User: The target's only arginine sits at the binding site, just past a pair of glutamates. What suits this surface of a cytochrome b5 heme-binding domain-containing protein from Lactobacillaceae?

Target: MTEKTFTLAQLAQYDGQDGHQPYFAYEGTVYDASGIPNWQPNQNHGLLTGKDITEEFNRSPHGAEMFEKMHLPVVGKLVEE

Starting minibinder: SQHYTDDPKENAIPLQLYYIVGKIVKSVEKDPSPVNIRRAIRSLKRIRSYVRERAKKNIMIKWVYEWVEEVLKKLEAMQ

A model of the two together, with the target as the first chain:
């Protein structure tokens, strides 16, 4: 299967709005967030989606463990522009 | 007792809170000014209030609560 790649600019279009798929990147891998329900207070995926969350998330003491347990579908890789 | 689960729907809240707290920590690291530290403390206290009771029933929210407490202690010591 051909590996799909995204730049940060391309990834930003996948914010879950206007019919776009909700994706985000973590440690170089792009994930599909469509299985995550809308969460209060703003009821959307947009808090995480369309962006690389690596730096913010890796500051947490348990973030990597939590993320491994999420088993989110992979859609491709984040690449440099 | 608290449980960790593989269900993404149950993990959505702590995932988003991890990201939010991480953004606050990153912001203070880049700009440790008194104004920004006070703003970060206010935001973290709001998160703490939101998670305090929820942390009793969800281990990943408990991890958020513990992390927020740790960061608050450090920031309040800088004032």
């Amino acid at each position: 299967m051909t590996e799909k790649t995204f730049t940060l600019a391309q990834l930003a279009q996948y914010d879950g709005q206007d019919g776009h798929q909700p994706y985000f990147a973590y440690e170089g891998t792009v994930y599909d967030a469509s299985g995550i329900p809308n969460w209060q207070p703003n009821q959307n995926h947009g808090l995480l989606t369309g962006k690389d969350i690596t730096e913010e998330f890796n500051r947490s003491p348990h973030g990597a463990e939590m993320f491994e347990k999420m088993h989110l579908p992979v859609v491709g890789k984040l690449v440099e522009e | 007792s608290q449980h960790y689960t593989d269900d993404p729907k149950e993990n959505a809240i702590p995932l988003q809170l991890y990201y939010i707290v991480g953004k606050i920590v990153k912001s203070v690291e880049k700009d440790p000014s008194p104004v920004n530290i006070r703003r970060a403390i206010r935001s973290l206290k709001r998160i703490r209030s939101y998670v305090r009771e929820r942390a009793k029933k969800n281990i990943m929210i408990k991890w958020v609560y513990e992390w927020v407490e740790e960061v608050l202690k450090k920031l309040e010591a800088m004032q």

Model: The binder meets it mainly through helices 1 and 3. All structures and changes in binding here are computed, with no measurement to confirm them. Each design is compared with the parent sequence, the best so far.

User: What do the binder mutations Y4F and I13L do? Y4, in a loop, touches target K69, and I13, in helix 1, touches target W39.

Model: The design outperforms the start in silico and becomes the parent sequence. F4 has no stable partner and L13 only grazes W39, while binder L15 gains target F24. These contacts don't clearly explain the improvement.

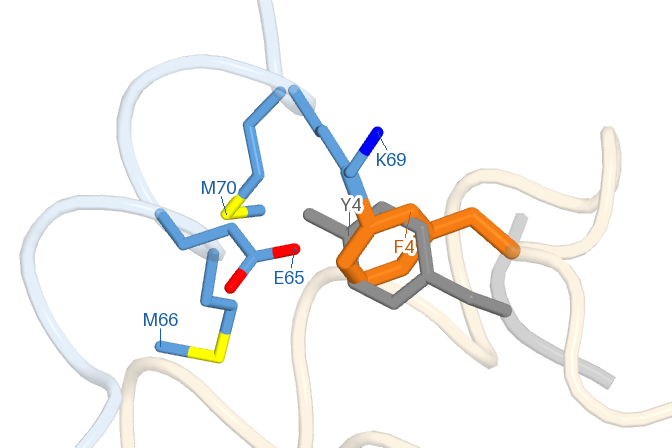
Y4F near target K69 and M70, with the old side chain gray, the new one orange and target residues blue. Each close-up shows one of several predicted models, with close polar atoms joined by dashes; the text goes by what most predictions agree on, which may be fewer bonds.

User: And L15F with Y18N, in helix 1? L15 sits among target F24, L48, F57, M66 and M70, and Y18 meets F57, S60, H62, G63 and M66.

Model: This pair outperforms in silico and is carried forward. F15 trades M66 for target F67, while N18 keeps F57 and M66 and hydrogen-bonds to S60. The ring may fill the hydrophobic pocket better, but either mutation could be responsible.

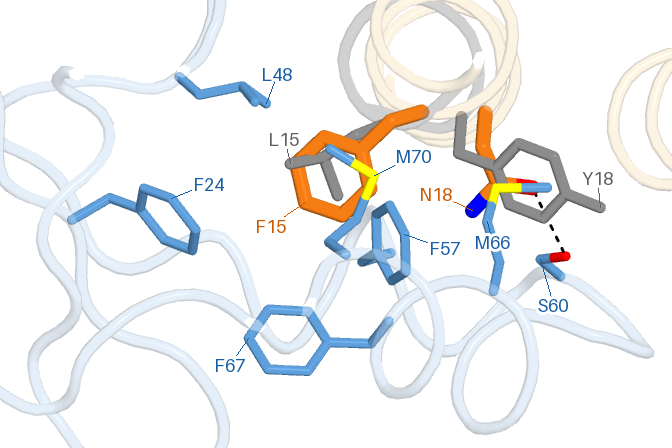
L15F and Y18N among target F24, F57, S60 and F67.

User: What about Y19K and K23H, further along that helix? Y19 lies against target L47, L48, I53 and E56, and K23 against E56.

Model: In silico, it underperforms by a wide margin. K19 hydrogen-bonds to the L47 backbone but sits near target K51, and H23 hardly reaches E56. Losing the ring and adding charge repulsion probably both hurt.

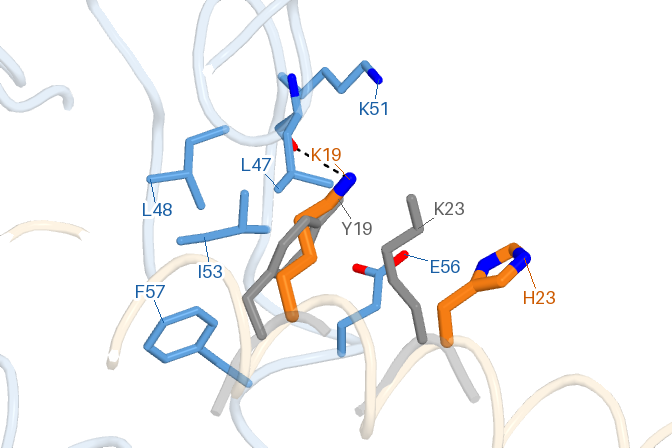
Y19K and K23H beside target L47, K51 and E56.

User: How do K26I and V35E fare? K26, in helix 1, forms salt bridges with target E55 and E56 and touches R59. V35, in helix 2, has no regular partner.

Model: They roughly tie with the parent sequence in silico, so neither is kept. I26 rests against the same three residues, and its packing may offset the lost salt bridges. E35 stays off the target.

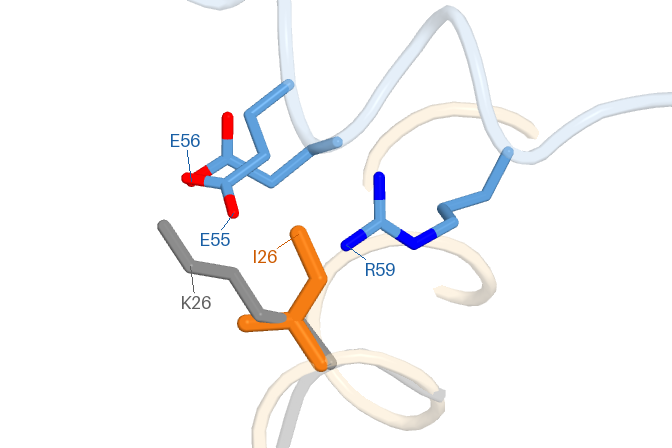
K26I beside target E55, E56 and R59.

User: And E29H with M60L? E29, in helix 1, pairs with target R59, while M60, in helix 3, touches target M66 and K69.

Model: Predicted binding is about the same, and the parent sequence stays. H29 loses R59 and L60 keeps only M66, which suggests that the salt bridge is dispensable.

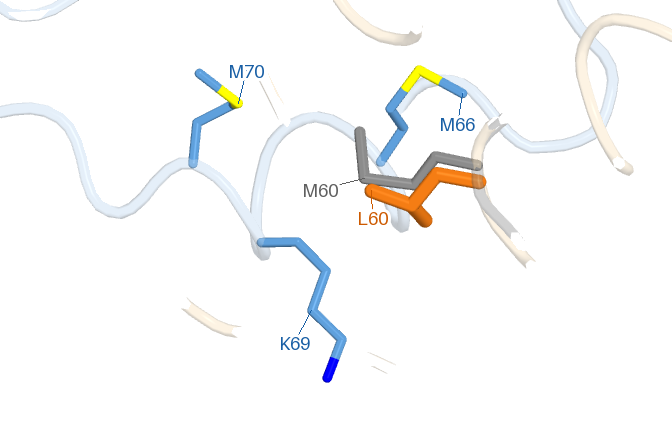
M60L near target M66, K69 and M70.

User: What of D6W and W67Y? Loop residue D6 touches target H71, and W67, in helix 3, covers target R59, S60 and P61.

Model: The design draws level in silico and is set aside. W6 hydrogen-bonds to the backbone of target K69. Y67 covers the same patch as W67, so a smaller ring seems sufficient.

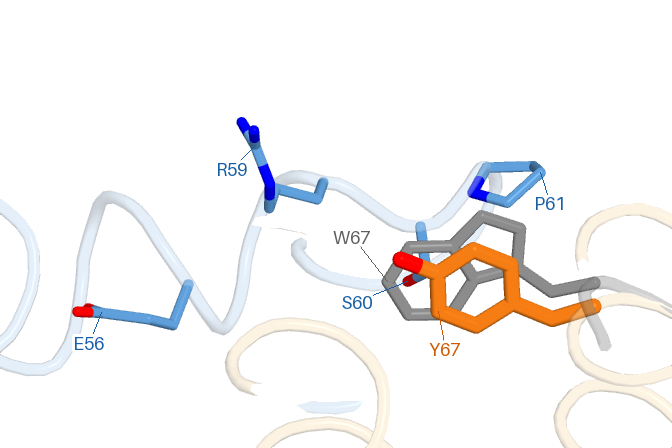
W67Y against target R59, S60 and P61.

User: Suppose Y19V joins E29Q, changing the ring on target L47, L48, I53 and E56 and the salt bridge to R59?

Model: That underperforms heavily in silico. V19 reaches target F57 but loses I53 and E56, while Q29 hydrogen-bonds to R59. Valine is probably too short to span this patch.

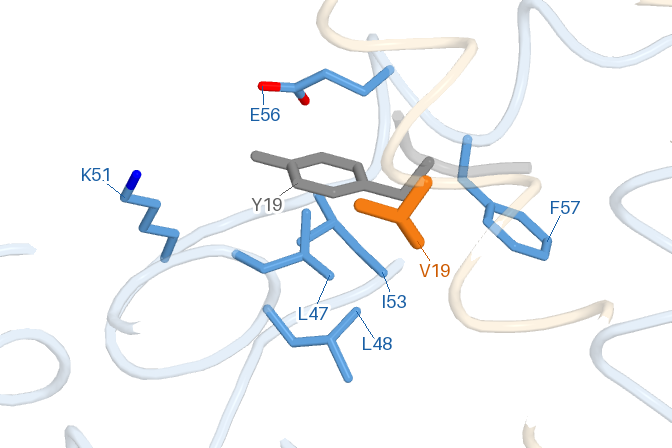
Y19V among target L47, L48, I53 and E56.

User: And P14Y with K26D? P14, in helix 1, grazes target M66, and K26 pairs with target E55 and E56.

Model: The parent sequence far outperforms this design in silico. Y14 still only grazes M66. D26 forms a salt bridge with target R59 but lies near both glutamates, so repulsion is a likely cost.

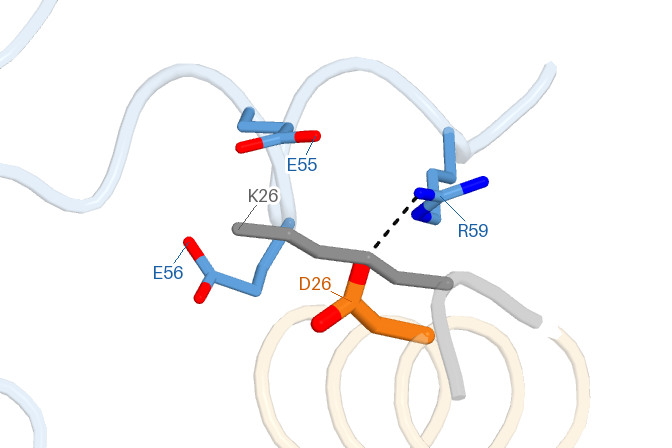
K26D beside target E55, E56 and R59.

User: What happens with F4M, D6Y, A12L and F15Y? The first three positions touch target K69, H71 and P37 respectively, and F15 fills the hydrophobic pocket.

Model: Little changes in silico, and none is kept. M4 and Y6 lack stable contacts, and L12 brushes target L47. Y15 stays in the pocket and hydrogen-bonds to the backbone of target M66, so another aromatic ring appears acceptable.

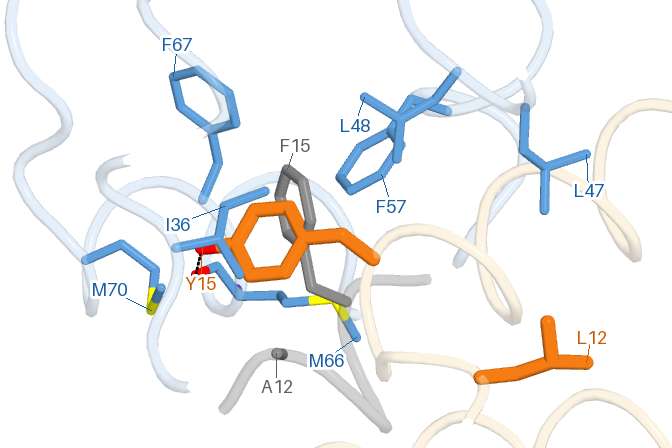
F15Y and A12L near target L47, F57, M66 and F67.

User: How about F4Y, P14G, K26I and V35E? F4 touches target K69, P14 grazes M66, K26 pairs with E55 and E56, and V35 has no partner.

Model: Together they outperform in silico, giving a new parent sequence. Y4 and E35 make no lasting contact, G14 grazes M66, and I26 lies on target E55, E56 and R59. Binder F15 gains M66, and binder Y19 gains target F57. K26I with V35E is neutral by itself, so removing a helix proline may help, though no design isolates that.

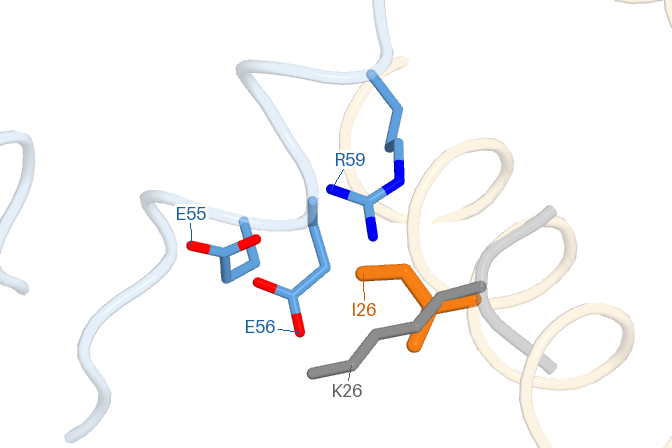
K26I against target E55, E56 and R59.

User: From there, what do L13V, Y19I, I26M and E29K do? L13 has no regular partner, Y19 spans target L47, L48, I53, E56 and F57, and I26 and E29 both meet target R59.

Model: The design underperforms in silico. V13 remains free and M26 keeps the contacts of I26, but I19 loses E56 and K29 faces the positive R59. Reduced packing and repulsion may both contribute.

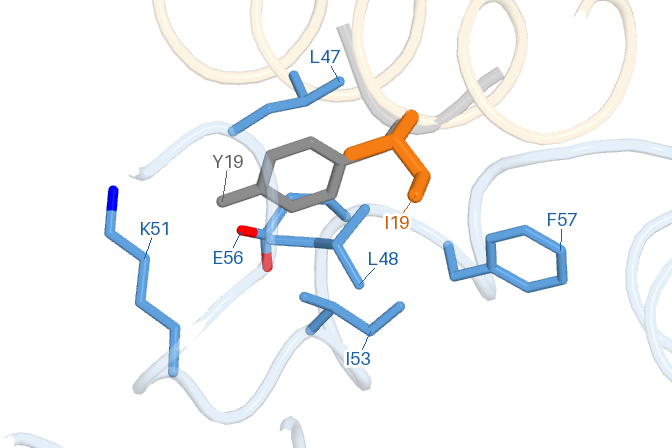
Y19I among target L47, I53, E56 and F57.

User: And L13F, F15D, E29P and W63K? L13 is free, F15 occupies the pocket, E29 pairs with target R59, and W63, in helix 3, covers target H62, E65 and M66.

Model: This one underperforms severely in silico. Its placement on the target is too uncertain to read contacts from. A charge in the oily pocket, a proline in the helix and the lost tryptophan are all plausible causes.

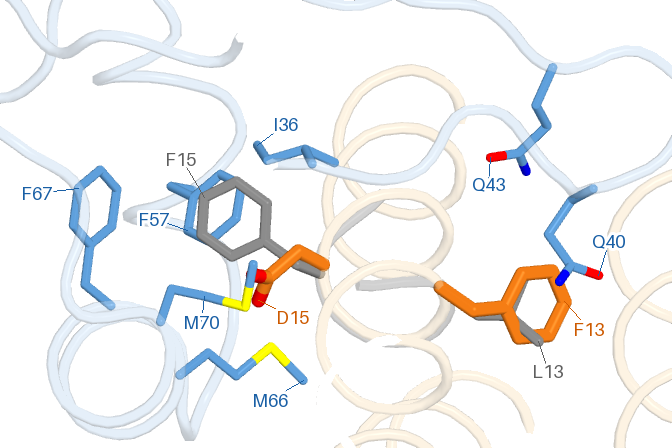
F15D and L13F laid onto the parent sequence's pose, near target I36, Q40, F57 and F67.

User: What about F15I with E29A? F15 touches target F24, I36, L48, F57, M66, F67 and M70, and E29 pairs with R59.

Model: It underperforms the parent sequence in silico. I15 retains only F57, M66 and M70, and A29 loses R59. Since the E29H design tolerates losing that salt bridge, an underfilled pocket is the likelier cause.

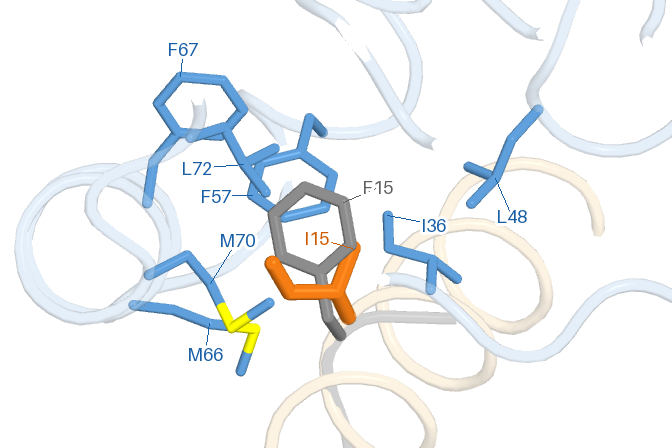
F15I among target F57, M66, F67 and M70.

User: How do N11K, F15L, G22P and I26L fare, all in helix 1? N11 brushes target K69 and M70, F15 fills the pocket, G22 grazes E56, and I26 lies on E55, E56 and R59.

Model: In silico, they underperform by a long way. K11 touches M70, P22 meets target E56, R59 and S60, and L26 keeps the old contacts. L15 loses target M66, F67 and M70. A mid-helix proline may distort the backbone, compounding the poorer pocket fit.

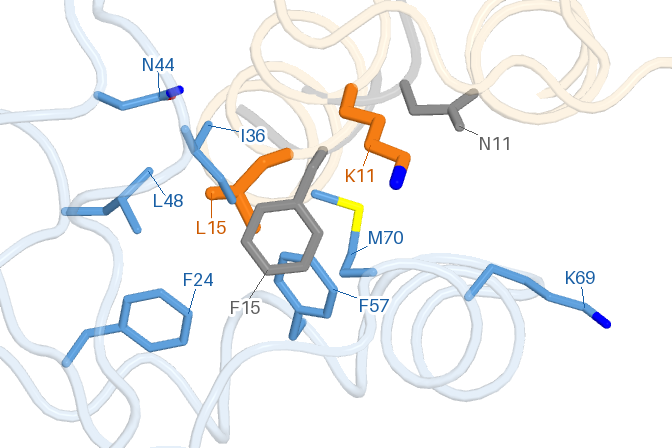
F15L and N11K near target F24, L48, F57 and M70.

User: And Q2N with L13I? Neither Q2, in a loop, nor L13 holds a target contact.

Model: The design about matches the parent sequence in silico and is not kept. N2 stays free and I13 reaches target W39, a contact that seems to add little.

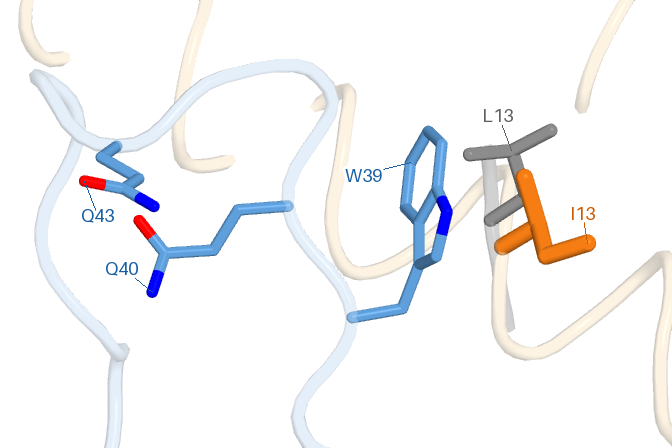
L13I near target W39, Q40 and Q43.

User: What of E10F and K23Y, in helix 1? E10 has no stable partner, while K23 touches target E56 and sits near the like-charged K51.

Model: Predicted binding hardly moves, so the parent sequence stands. F10 finds no partner and Y23 only skims E56. Relief from repulsion may balance the lost packing.

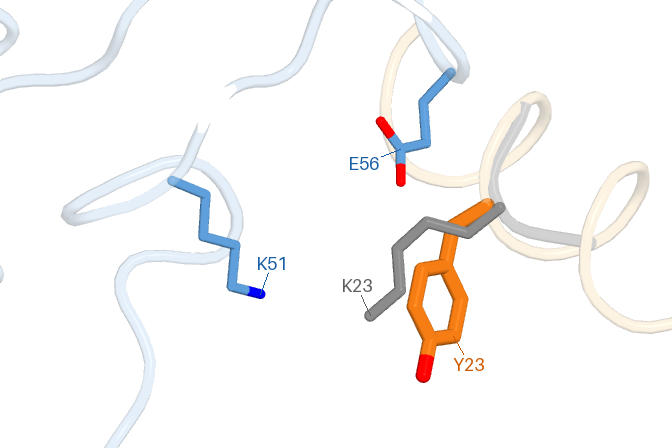
K23Y beside target K51 and E56.

User: Which design ranks highest, and what does this target want?

Model: The best carries I13L, P14G, L15F, Y18N, K26I and V35E, with position 4 back to tyrosine. It far outperforms the start in silico, and its interface is confidently predicted.

Sequence: SQHYTDDPKENALGFQLNYIVGKIVISVEKDPSPENIRRAIRSLKRIRSYVRERAKKNIMIKWVYEWVEEVLKKLEAMQ

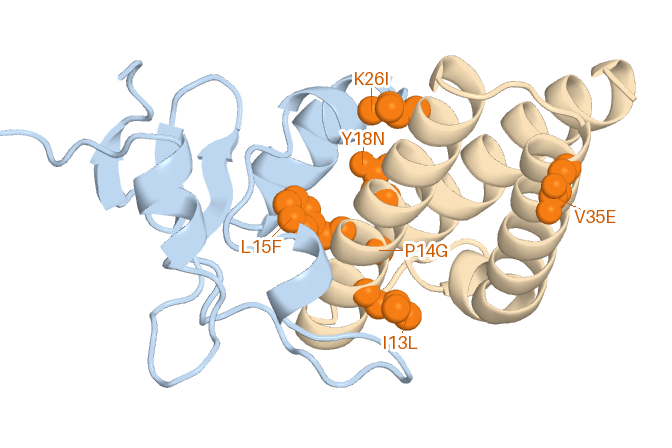
The final complex, with the target pale blue, the binder pale orange and side chains that differ from the start as orange spheres.

The predictions favor two aromatic anchors on binder helix 1: phenylalanine or tyrosine at 15, in the pocket around target F57, F67 and M70, and tyrosine at 19, across target L47, L48, I53 and E56. Between them, binder N18 hydrogen-bonds to target S60. Position 26 accepts isoleucine or lysine beside the target's glutamates, while the salt bridge from binder E29 seems optional. On helix 3, W63 covers target H62, E65 and M66, and tryptophan or tyrosine at 67 covers target R59 to P61.

Because the mutations come in groups, these preferences are inferences. The predictions favor avoiding aliphatic or charged side chains at 15 and 19, a negative charge at 26, and proline at 22 or 29.